# Reshaping a minibinder against a ficolin-2-like protein

The surface covered by this binder was made almost entirely of loops, mixing small polar side chains, histidines, cysteines and acidic residues. It belonged to a ficolin-2-like protein from Watersipora subatra, and the sequence used may be just one domain.

Target: MPTMQDCQGYYELGYSADGVYTIEIPNSGLDAFEVWCDFFDGHGWTTIQKRMDGSVDFYIYWDNYKNGFGNIDGEHWMGNDRIHALTETNQKLNIYLEAADGTYRNGYWSQFYISDESDYYRLTVSAEGYSGDAEESLTSNHNGMRFSTRDRDYDNHGSGNCAVTYTGAWWYNGCHTVNLNGIYTSNGVSHSGAAGVNWCCDWKGHSDSLLKTIMRVTRD

Starting minibinder: RRLTDEEMEAMRGLIRELDARILGGRGTDEENLEFAQDAYQVFVTAALELGDSMSPERYDEVRELMRHAKAWIIELMARIAAARR

Backbone model:
């Protein structure tokens, strides 16, 4: 059974069942690892982040975000080393967002990449080629930012650590319009101020915590 | 603490200056992108730190300032990308 480099590879081989697949990224130095694949719109989408029920603690440390954590068939973060390796091949990004009121939005970016640990997993995400019904809040505020966690402050805020203040981990600026790794609440209200699972500020605001998010990547 | 009327007027002034720069043909696209990003950060910070203490009407006005600056950021990024092609 061949091991593909991503979910798109499995799609091209003829697979169409959503679920857990093993991938191995060539020339990455990483062992093969499990991912969740979704197959739709003529692509195999590799999940890098999922929120759905608050079962996994996302307010944790740099080494956890580096290596990945959670449950592959539920809430998880793939791991920044793995995301870096995966996005060395040109990847498109989809983000699915679902609010407590039952409404949902999607955004699609034509380019998504993060650097390696020596450059702090810095985000590159294109403005050109964006589409979808989610307002663009990622590129406009977070493009080019370094990743921060509660124990590693690399944000552009002059005082304090955005990850501590907003109880998450993200490519914080000063600080965020997007906080998808924030504290989960089941009632749709941010834990404290803007410290929720947030996508701001047309459809929802900083006080609105989303009930489901999926970040996933594919290629042409 | 609460966002003061003076701070709110200063934020409105940032949008007026941004519009004046871009629509008046002043500065490069790169210089105007930096100005727009700096203004956007002022608005984002106000929303993040003071949003819970604002009236709903003031919060909506800050969101509108954010929308305005963001629209220019996206447009300027597109102009810069096109010029490099």
């Amino acid at each position: 059974m061949p091991t593909m480099q991503d979910c798109q590879g499995y799609y091209e081989l003829g697979y169409s069942a959503d679920g857990v697949y093993t991938i191995e990224i060539p020339n990455s130095g990483l062992d093969a690892f499990e991912v969740w694949c979704d197959f739709f719109d003529g692509h195999g989408w590799t999940t890098i982040q999922k929120r759905m029920d608050g079962s996994v603690d996302f307010y944790i440390y740099w080494d956890n975000y580096k290596n990945g954590f959670g449950n592959i068939d539920g809430e998880h973060w793939m791991g920044n080393d793995r995301i870096h390796a995966l996005t060395e091949t040109n990847q498109k990004l989809n983000i699915y967002l679902e609010a407590a009121d039952g409404t949902y939005r999607n955004g699609y970016w034509s380019q998504f990449y993060i650097s390696d640990e020596s450059d702090y997993y810095r985000l590159t995400v294109s403005a050109e080629g964006y589409s979808g019904d989610a307002e663009e809040s990622l590129t406009s505020n977070h493009n080019g930012m370094r990743f921060s966690t509660r124990d590693r402050d690399y944000d552009n805020h002059g005082s304090g650590n955005c990850a501590v203040t907003y109880t998450g981990a993200w490519w914080y600026n000063g600080c965020h319009t997007v906080n998808l790794n924030g504290i989960y609440t089941s009632n749709g209200v941010s834990h404290s101020g803007a410290a929720g699972v947030n996508w701001c500020c047309d459809w929802k605001g900083h006080s609105d915590s989303l009930l489901k998010t999926i970040m996933r990547v594919t290629r042409d | 603490r609460r966002l003061t009327d003076e701070e709110m007027e200063a934020m409105r002034g940032l949008i007026r200056e941004l519009d004046a720069r871009i629509l008046g043909g002043r500065g490069t696209d790169e210089e105007n992108l930096e100005f727009a990003q700096d203004a956007y950060q002022v608005f984002v910070t106000a929303a993040l730190e003071l949003g819970d203490s604002m009236s709903p009407e003031r919060y909506d006005e800050v969101r509108e300032l954010m929308r305005h600056a963001k629209a220019w950021i996206i447009e300027l990024m597109a102009r810069i990308a096109a010029a490099r092609r």

The 85-residue binder lay across this surface with its second and third helices. Below, residues numbered above 100 are the target's, and the rest are the binder's. Each mutant was built from the running best and compared with it. All structures and outcomes are a model's predictions, plausible but untested by experiment.

## 1. Tyr40His + Leu48Tyr

This mutant was expected to bind about as well as the starting design, which remained the running best. On helix 2, His40 kept the tyrosine's packing on the target's Asn141 but lost Thr177. Leu48 had nestled among Tyr166, Cys175, His176 and His206; tyrosine gave up Cys175, reached Ala194 and Cys200, and hydrogen-bonded to His176. Hydrogen bonds from binder residues 41, 45 and 49 disappeared, perhaps cancelling the gains.

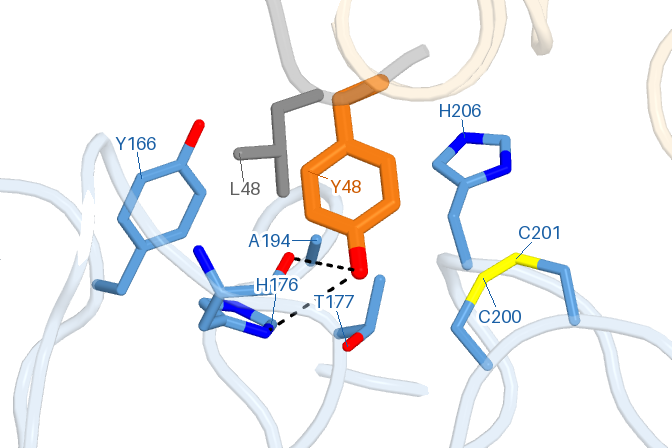
Leu48Tyr near the target's Tyr166, His176 and His206, with the old side chain gray, the new one orange and target residues blue. In every panel, a dashed line is a polar contact in that particular model; only those that persist from model to model count as bonds in the text.

## 2. Glu49Trp + Arg67Glu

A far weaker binder was predicted, and the model could not place it reliably. Glu49 had hydrogen-bonded to the target's His157, and Arg67, on helix 3, had formed a salt bridge with Asp202. Facing that aspartate with another acid probably caused repulsion, though the bulky tryptophan may have contributed.

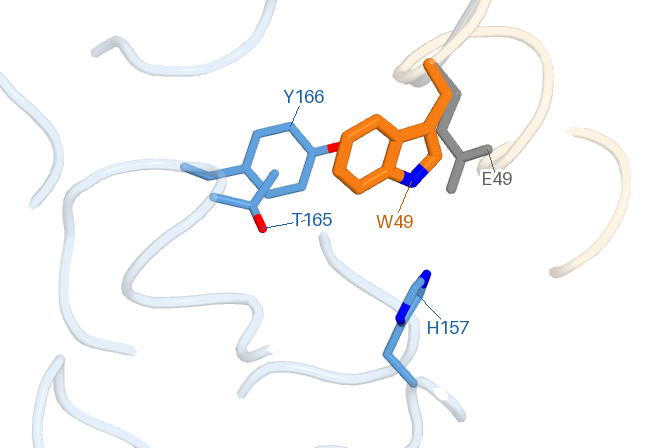
Glu49Trp, laid onto the earlier design's pose, near the target's His157, Thr165 and Tyr166.

## 3. Val44Ile + Thr45Gln

The pair was expected to make a stronger binder and became the running best. Val44 had rested on the target's Thr177, and isoleucine, one carbon larger, reached Asn141 as well. Gln45 preserved the threonine's hydrogen bond to the Gly174 backbone, while the binder's Tyr40 gained packing on Ser140. A snugger fit along helix 2 may explain the improvement, although neither swap was tested alone.

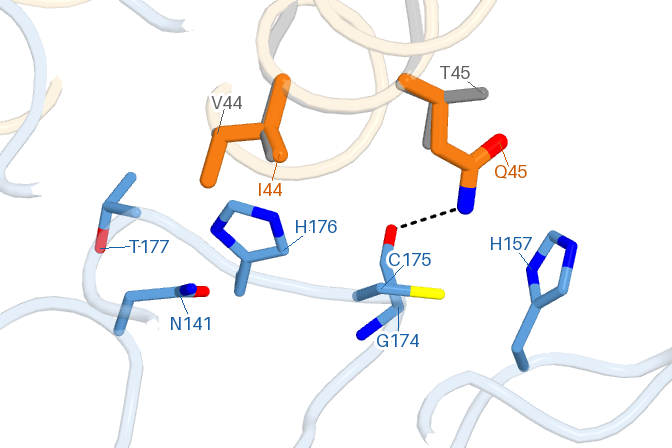
Val44Ile and Thr45Gln beside the target's Asn141, Gly174 and Thr177.

## 4. Ala78Ser + Ala81Asp

Predicted binding hardly moved, and the swaps were not kept. Both lay near the end of helix 3. Ser78 brushed the target's Ala127, where alanine had made no lasting contact, and Asp81 lost a faint touch with Glu128. These positions seemed too peripheral to matter much.

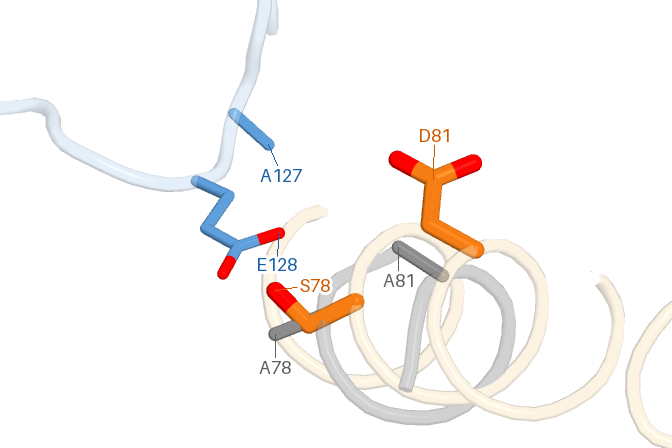
Ala78Ser and Ala81Asp near the target's Ala127 and Glu128.

## 5. Met66Glu + Met77Gln

This mutant was expected to be a much weaker binder, with no dependable docking arrangement. On helix 3, Met66 had lain against the target's Cys201, and Met77 against Ala127 and Thr139. Polar replacements must shed water to occupy such sites, a cost that probably went unrepaid.

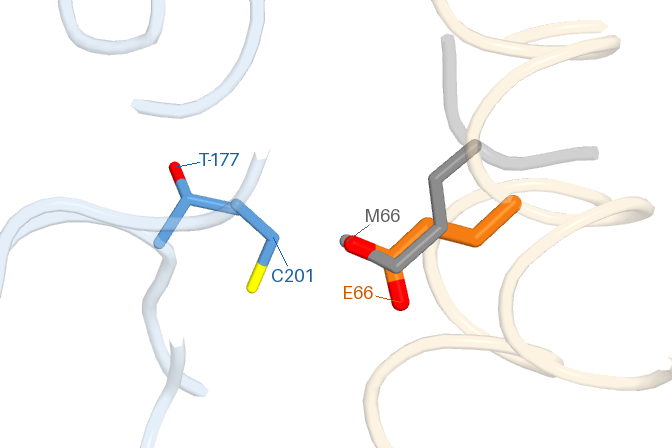
Met66Glu near the target's Thr177 and Cys201.

## 6. Leu48Val + Asp52Ser

The prediction was a weaker binder. Val48 touched the target's Tyr166, Ala194 and His206 but lost leucine's contacts with Cys175 and His176. Ser52 gave up only a glancing contact with Gly193, so the likelier cause was that valine was too short to fill its site.

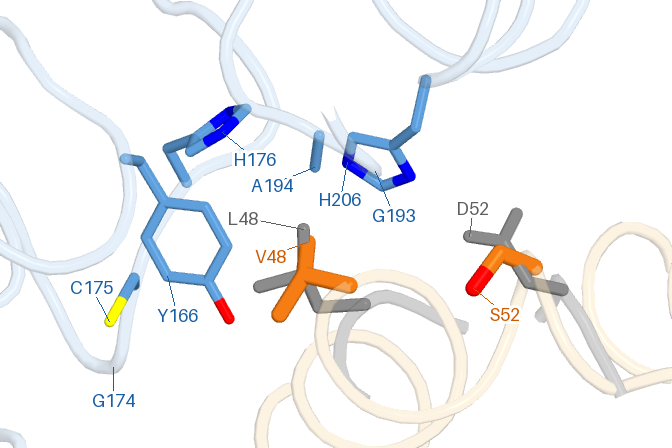
Leu48Val and Asp52Ser with the target's Tyr166, Cys175, His176, Gly193 and His206.

## 7. Gln41His + Lys70Tyr

Binding was predicted to be far weaker, and no convincing complex emerged. Gln41 had hydrogen-bonded to the target's Asn141 and the Gly174 backbone. In the running best, Lys70 lay against Glu136 and Ser140, hydrogen-bonded to the Glu136 backbone and paired with Asp202. Stiff rings may have been unable to follow the paths of these flexible polar side chains.

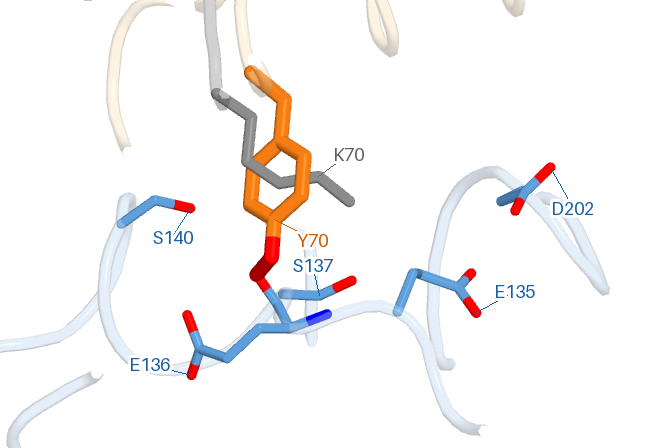
Lys70Tyr among the target's Glu135, Glu136, Ser140 and Asp202.

## 8. Gln41Leu + Met66Ile

These swaps were expected to yield a much weaker binder. Leu41 leaned on the target's Asn173 but could not make glutamine's hydrogen bonds to Asn141 and Gly174. Ile66 still met Cys201, as methionine had. The missing hydrogen bonds offered the clearer explanation, though isoleucine's branched shape could also have hurt.

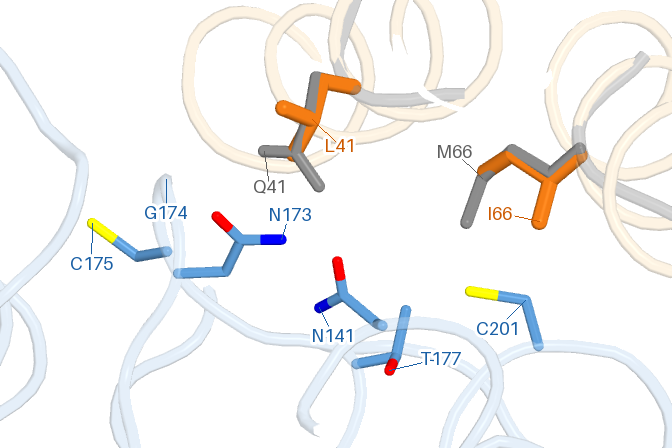
Gln41Leu and Met66Ile near the target's Asn141, Asn173, Gly174 and Cys201.

## 9. Ala81Val + Ala82Gln

The mutant was expected to be an equally good binder, leaving the running best in place. Val81 only grazed the target's Glu128, as alanine had, and residue 82 stayed out of contact. Again, the end of helix 3 appeared tolerant.

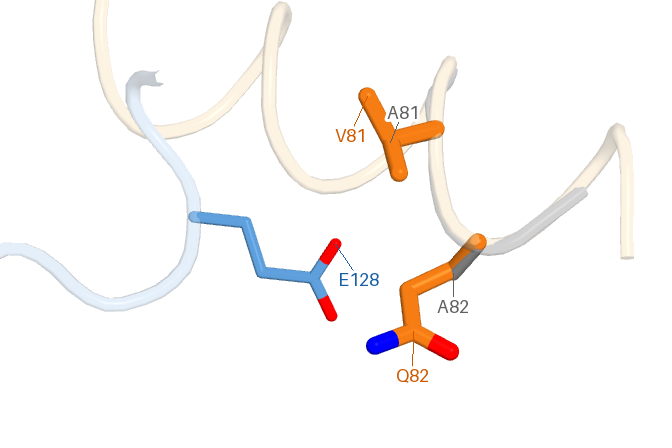
Ala81Val and Ala82Gln near the target's Glu128.

## 10. Tyr40Leu + Gln45His

Expected binding stayed roughly level, so neither swap was carried forward. Leu40 kept the target's Asn141 but lost Ser140, and His45 dropped the hydrogen bond to Gly174. Meanwhile, the binder's Lys70 traded its bond to the Glu136 backbone for a salt bridge with Glu135 and a hydrogen bond to Ser137, which may have compensated.

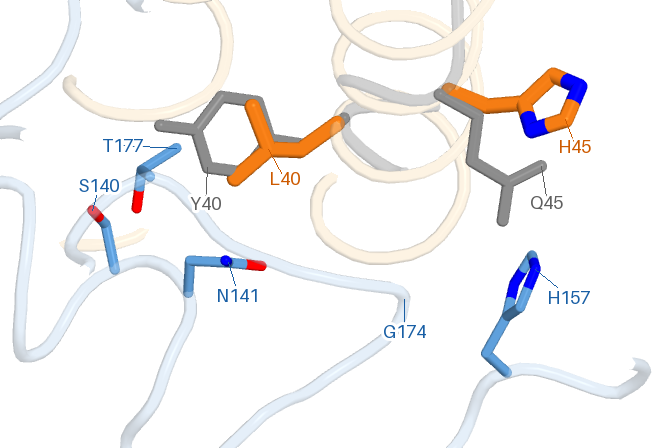
Tyr40Leu and Gln45His beside the target's Ser140, Asn141 and Gly174.

## 11. Leu48Lys + Arg63Lys

A far weaker binder was expected, and its position on the target was uncertain. Lys48 brought a charge to the ring-lined site that leucine had filled. Arg63, on helix 3, had lain along the target's Cys201 and hydrogen-bonded to the backbones of Cys201 and Asp202. Lysine retained the charge but lacked arginine's broad hydrogen-bonding tip. Either change could have been responsible.

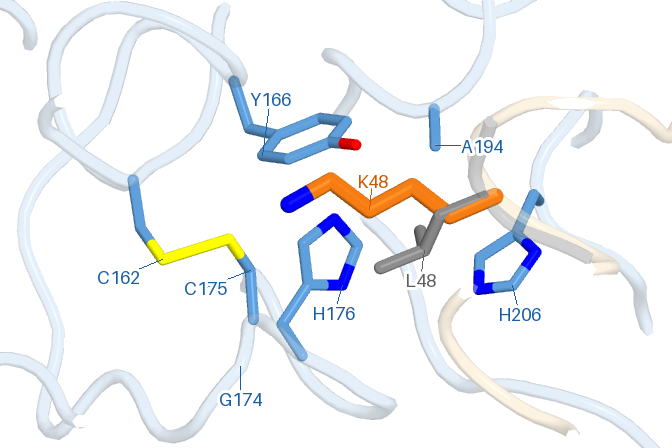
Leu48Lys, laid onto the earlier design's pose, among the target's Tyr166, Cys175, His176 and His206.

## 12. Arg63Val + Met66Val

Predicted affinity fell sharply. Val63 only skimmed the target's Cys201 and lost arginine's backbone hydrogen bonds, while Val66 no longer reached Cys201. The binder's Tyr59 also lost its bond to the His206 backbone. Short side chains apparently left this loop poorly held, despite a new hydrogen bond from Arg67 to the Cys201 backbone.

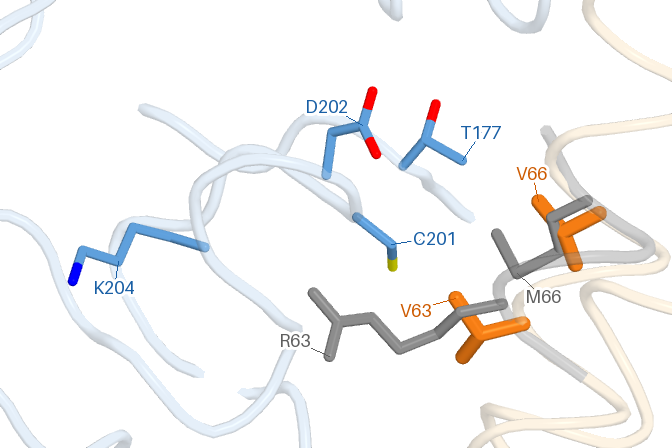
Arg63Val and Met66Val facing the target's Cys201 and Asp202.

## 13. Ala47Leu + Arg63Tyr

The model predicted a much weaker binder. Tyr63 reproduced arginine's contacts with the target's Cys201 and Asp202 and added a hydrogen bond to Asp202, so its own contacts did not explain the drop. Leu47 lost alanine's light touch on His206, Leu48 left His176, and Tyr59 lost its bond to His206. The added bulk may have disturbed the neighbouring fit.

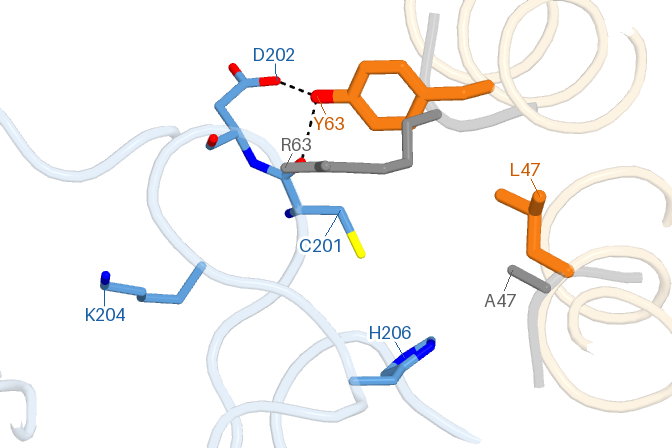
Arg63Tyr and Ala47Leu near the target's Cys201, Asp202 and His206.

## 14. Leu48Lys + Asp52Ser

This mutant was expected to be a far weaker binder and could not be docked with confidence. It differed from mutant 6 only in having lysine instead of valine at position 48, and it fared worse. Burying a charge among the target's Tyr166, His176 and His206 probably cost more than underfilling the site.

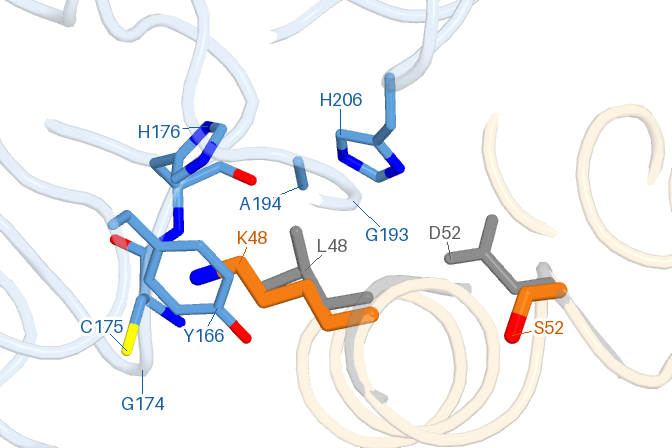
Leu48Lys and Asp52Ser, laid onto the earlier design's pose, near the target's Tyr166, His176, Gly193 and His206.

## 15. Leu48Phe + Lys70Ser

Little change in binding was predicted, and the running best stood. Phe48 kept the target's Tyr166, His176 and His206, exchanging Cys175 for Ala194. Ser70 lost the Asp202 salt bridge but hydrogen-bonded to Ser140 and the Glu136 backbone, suggesting that a small polar group could substitute. As with Tyr48, the binder's Asp52 gained a bond to His206, while residue 45 lost its bond to Gly174; here Gln41 lost that partner too.

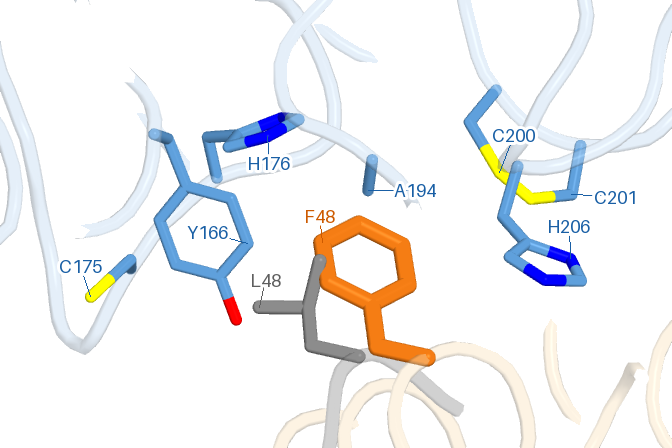
Leu48Phe among the target's Tyr166, His176, Ala194 and His206.

## 16. Tyr59Ser + Ile74Asn

Together, these helix 3 swaps were expected to give a much weaker binder. Ser59 fell short of the target's His206 backbone, to which tyrosine had hydrogen-bonded. Ile74 had packed against Glu136, whereas asparagine only brushed it, Ala127 and Ser140. Both losses could have contributed.

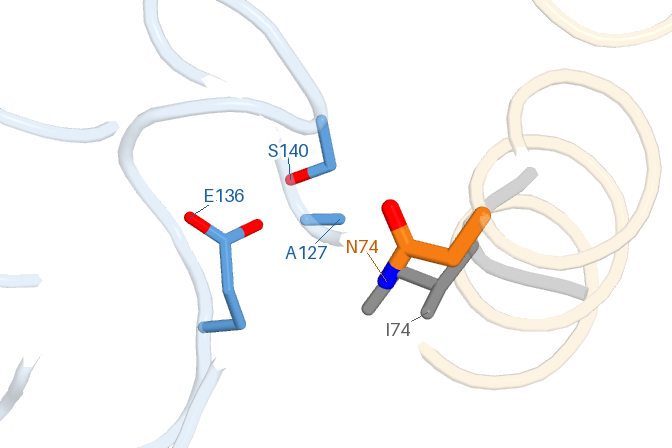
Ile74Asn near the target's Ala127, Glu136 and Ser140.

## 17. Asp52Asn + Lys70Ile

Modelled binding was far weaker. Asn52 grazed the target's Gly193, just as aspartate had. Ile70 still rested on Glu136 and Ser140 but lost both the backbone hydrogen bond and the Asp202 salt bridge. Unlike serine, it offered these polar loops no bonding partner, which probably accounted for much of the decline.

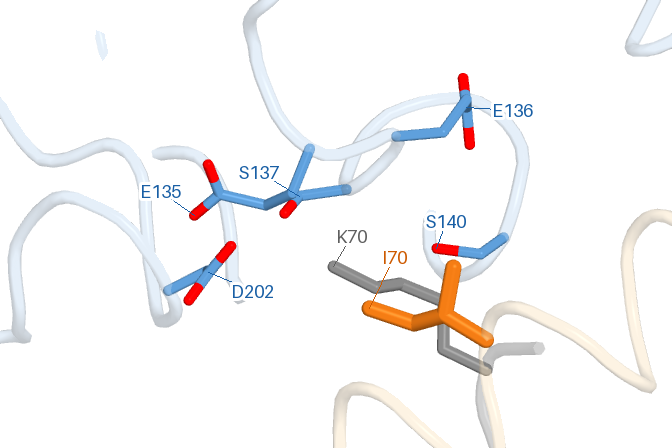
Lys70Ile beside the target's Glu136, Ser140 and Asp202.

## 18. Ser55Thr + Lys70Arg

This mutant was expected to be a stronger binder and became the running best. Residue 55, in a binder loop, made no lasting target contact before or after. Arg70 kept the Asp202 salt bridge and the packing on Ser140, but moved from Glu136 to Glu135 and lost the backbone hydrogen bond. Its longer reach and spread-out charge may have suited this acidic patch, though an indirect effect of Thr55 could not be excluded.

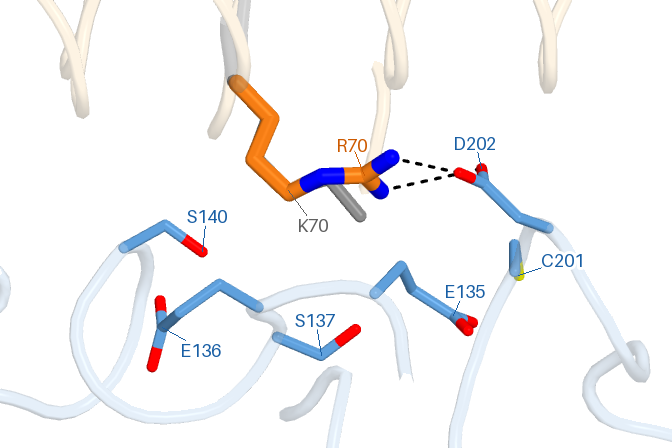
Lys70Arg among the target's Glu135, Glu136, Ser140 and Asp202.

## What the target wants from a binder

The best design overall carried Val44Ile + Thr45Gln + Ser55Thr + Lys70Arg. It was expected to be a stronger binder than the start, and its interface was modelled with confidence.

Final design: RRLTDEEMEAMRGLIRELDARILGGRGTDEENLEFAQDAYQVFIQAALELGDSMTPERYDEVRELMRHARAWIIELMARIAAARR

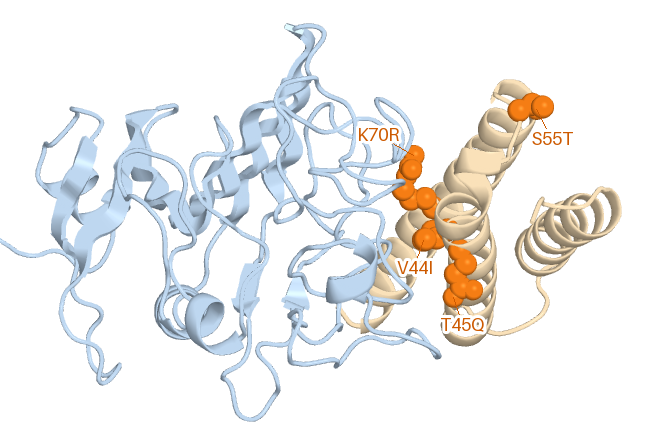
The final complex, with the target pale blue, the binder pale orange and side chains that differ from the start as orange spheres.

Because the swaps came in pairs, most lessons about single positions are inferences. On helix 2, the predictions favor glutamine at 41 to hydrogen-bond with the target's Asn141 and Gly174, and isoleucine at 44 paired with glutamine at 45. Position 48 wants a sizeable, uncharged side chain against Tyr166, His176 and His206: leucine served, and aromatic rings were tolerated.

On helix 3, they favor keeping Tyr59, Arg63, Met66 and Arg67, whose long side chains held the target's Cys201, Asp202 and His206. Position 70 appears to need a polar group that fits among the acidic loops, with arginine in the best design. Ile74 and Met77 supplied nonpolar packing further along, whereas positions 78, 81 and 82 accepted change without benefit.

The predictions argue against a charge or a short side chain at 48, an acid facing Asp202, and shortening the side chains that meet Cys201. They also discourage replacing the polar partners at 41 and 70 with purely nonpolar ones, or making the packing residues of helix 3 polar.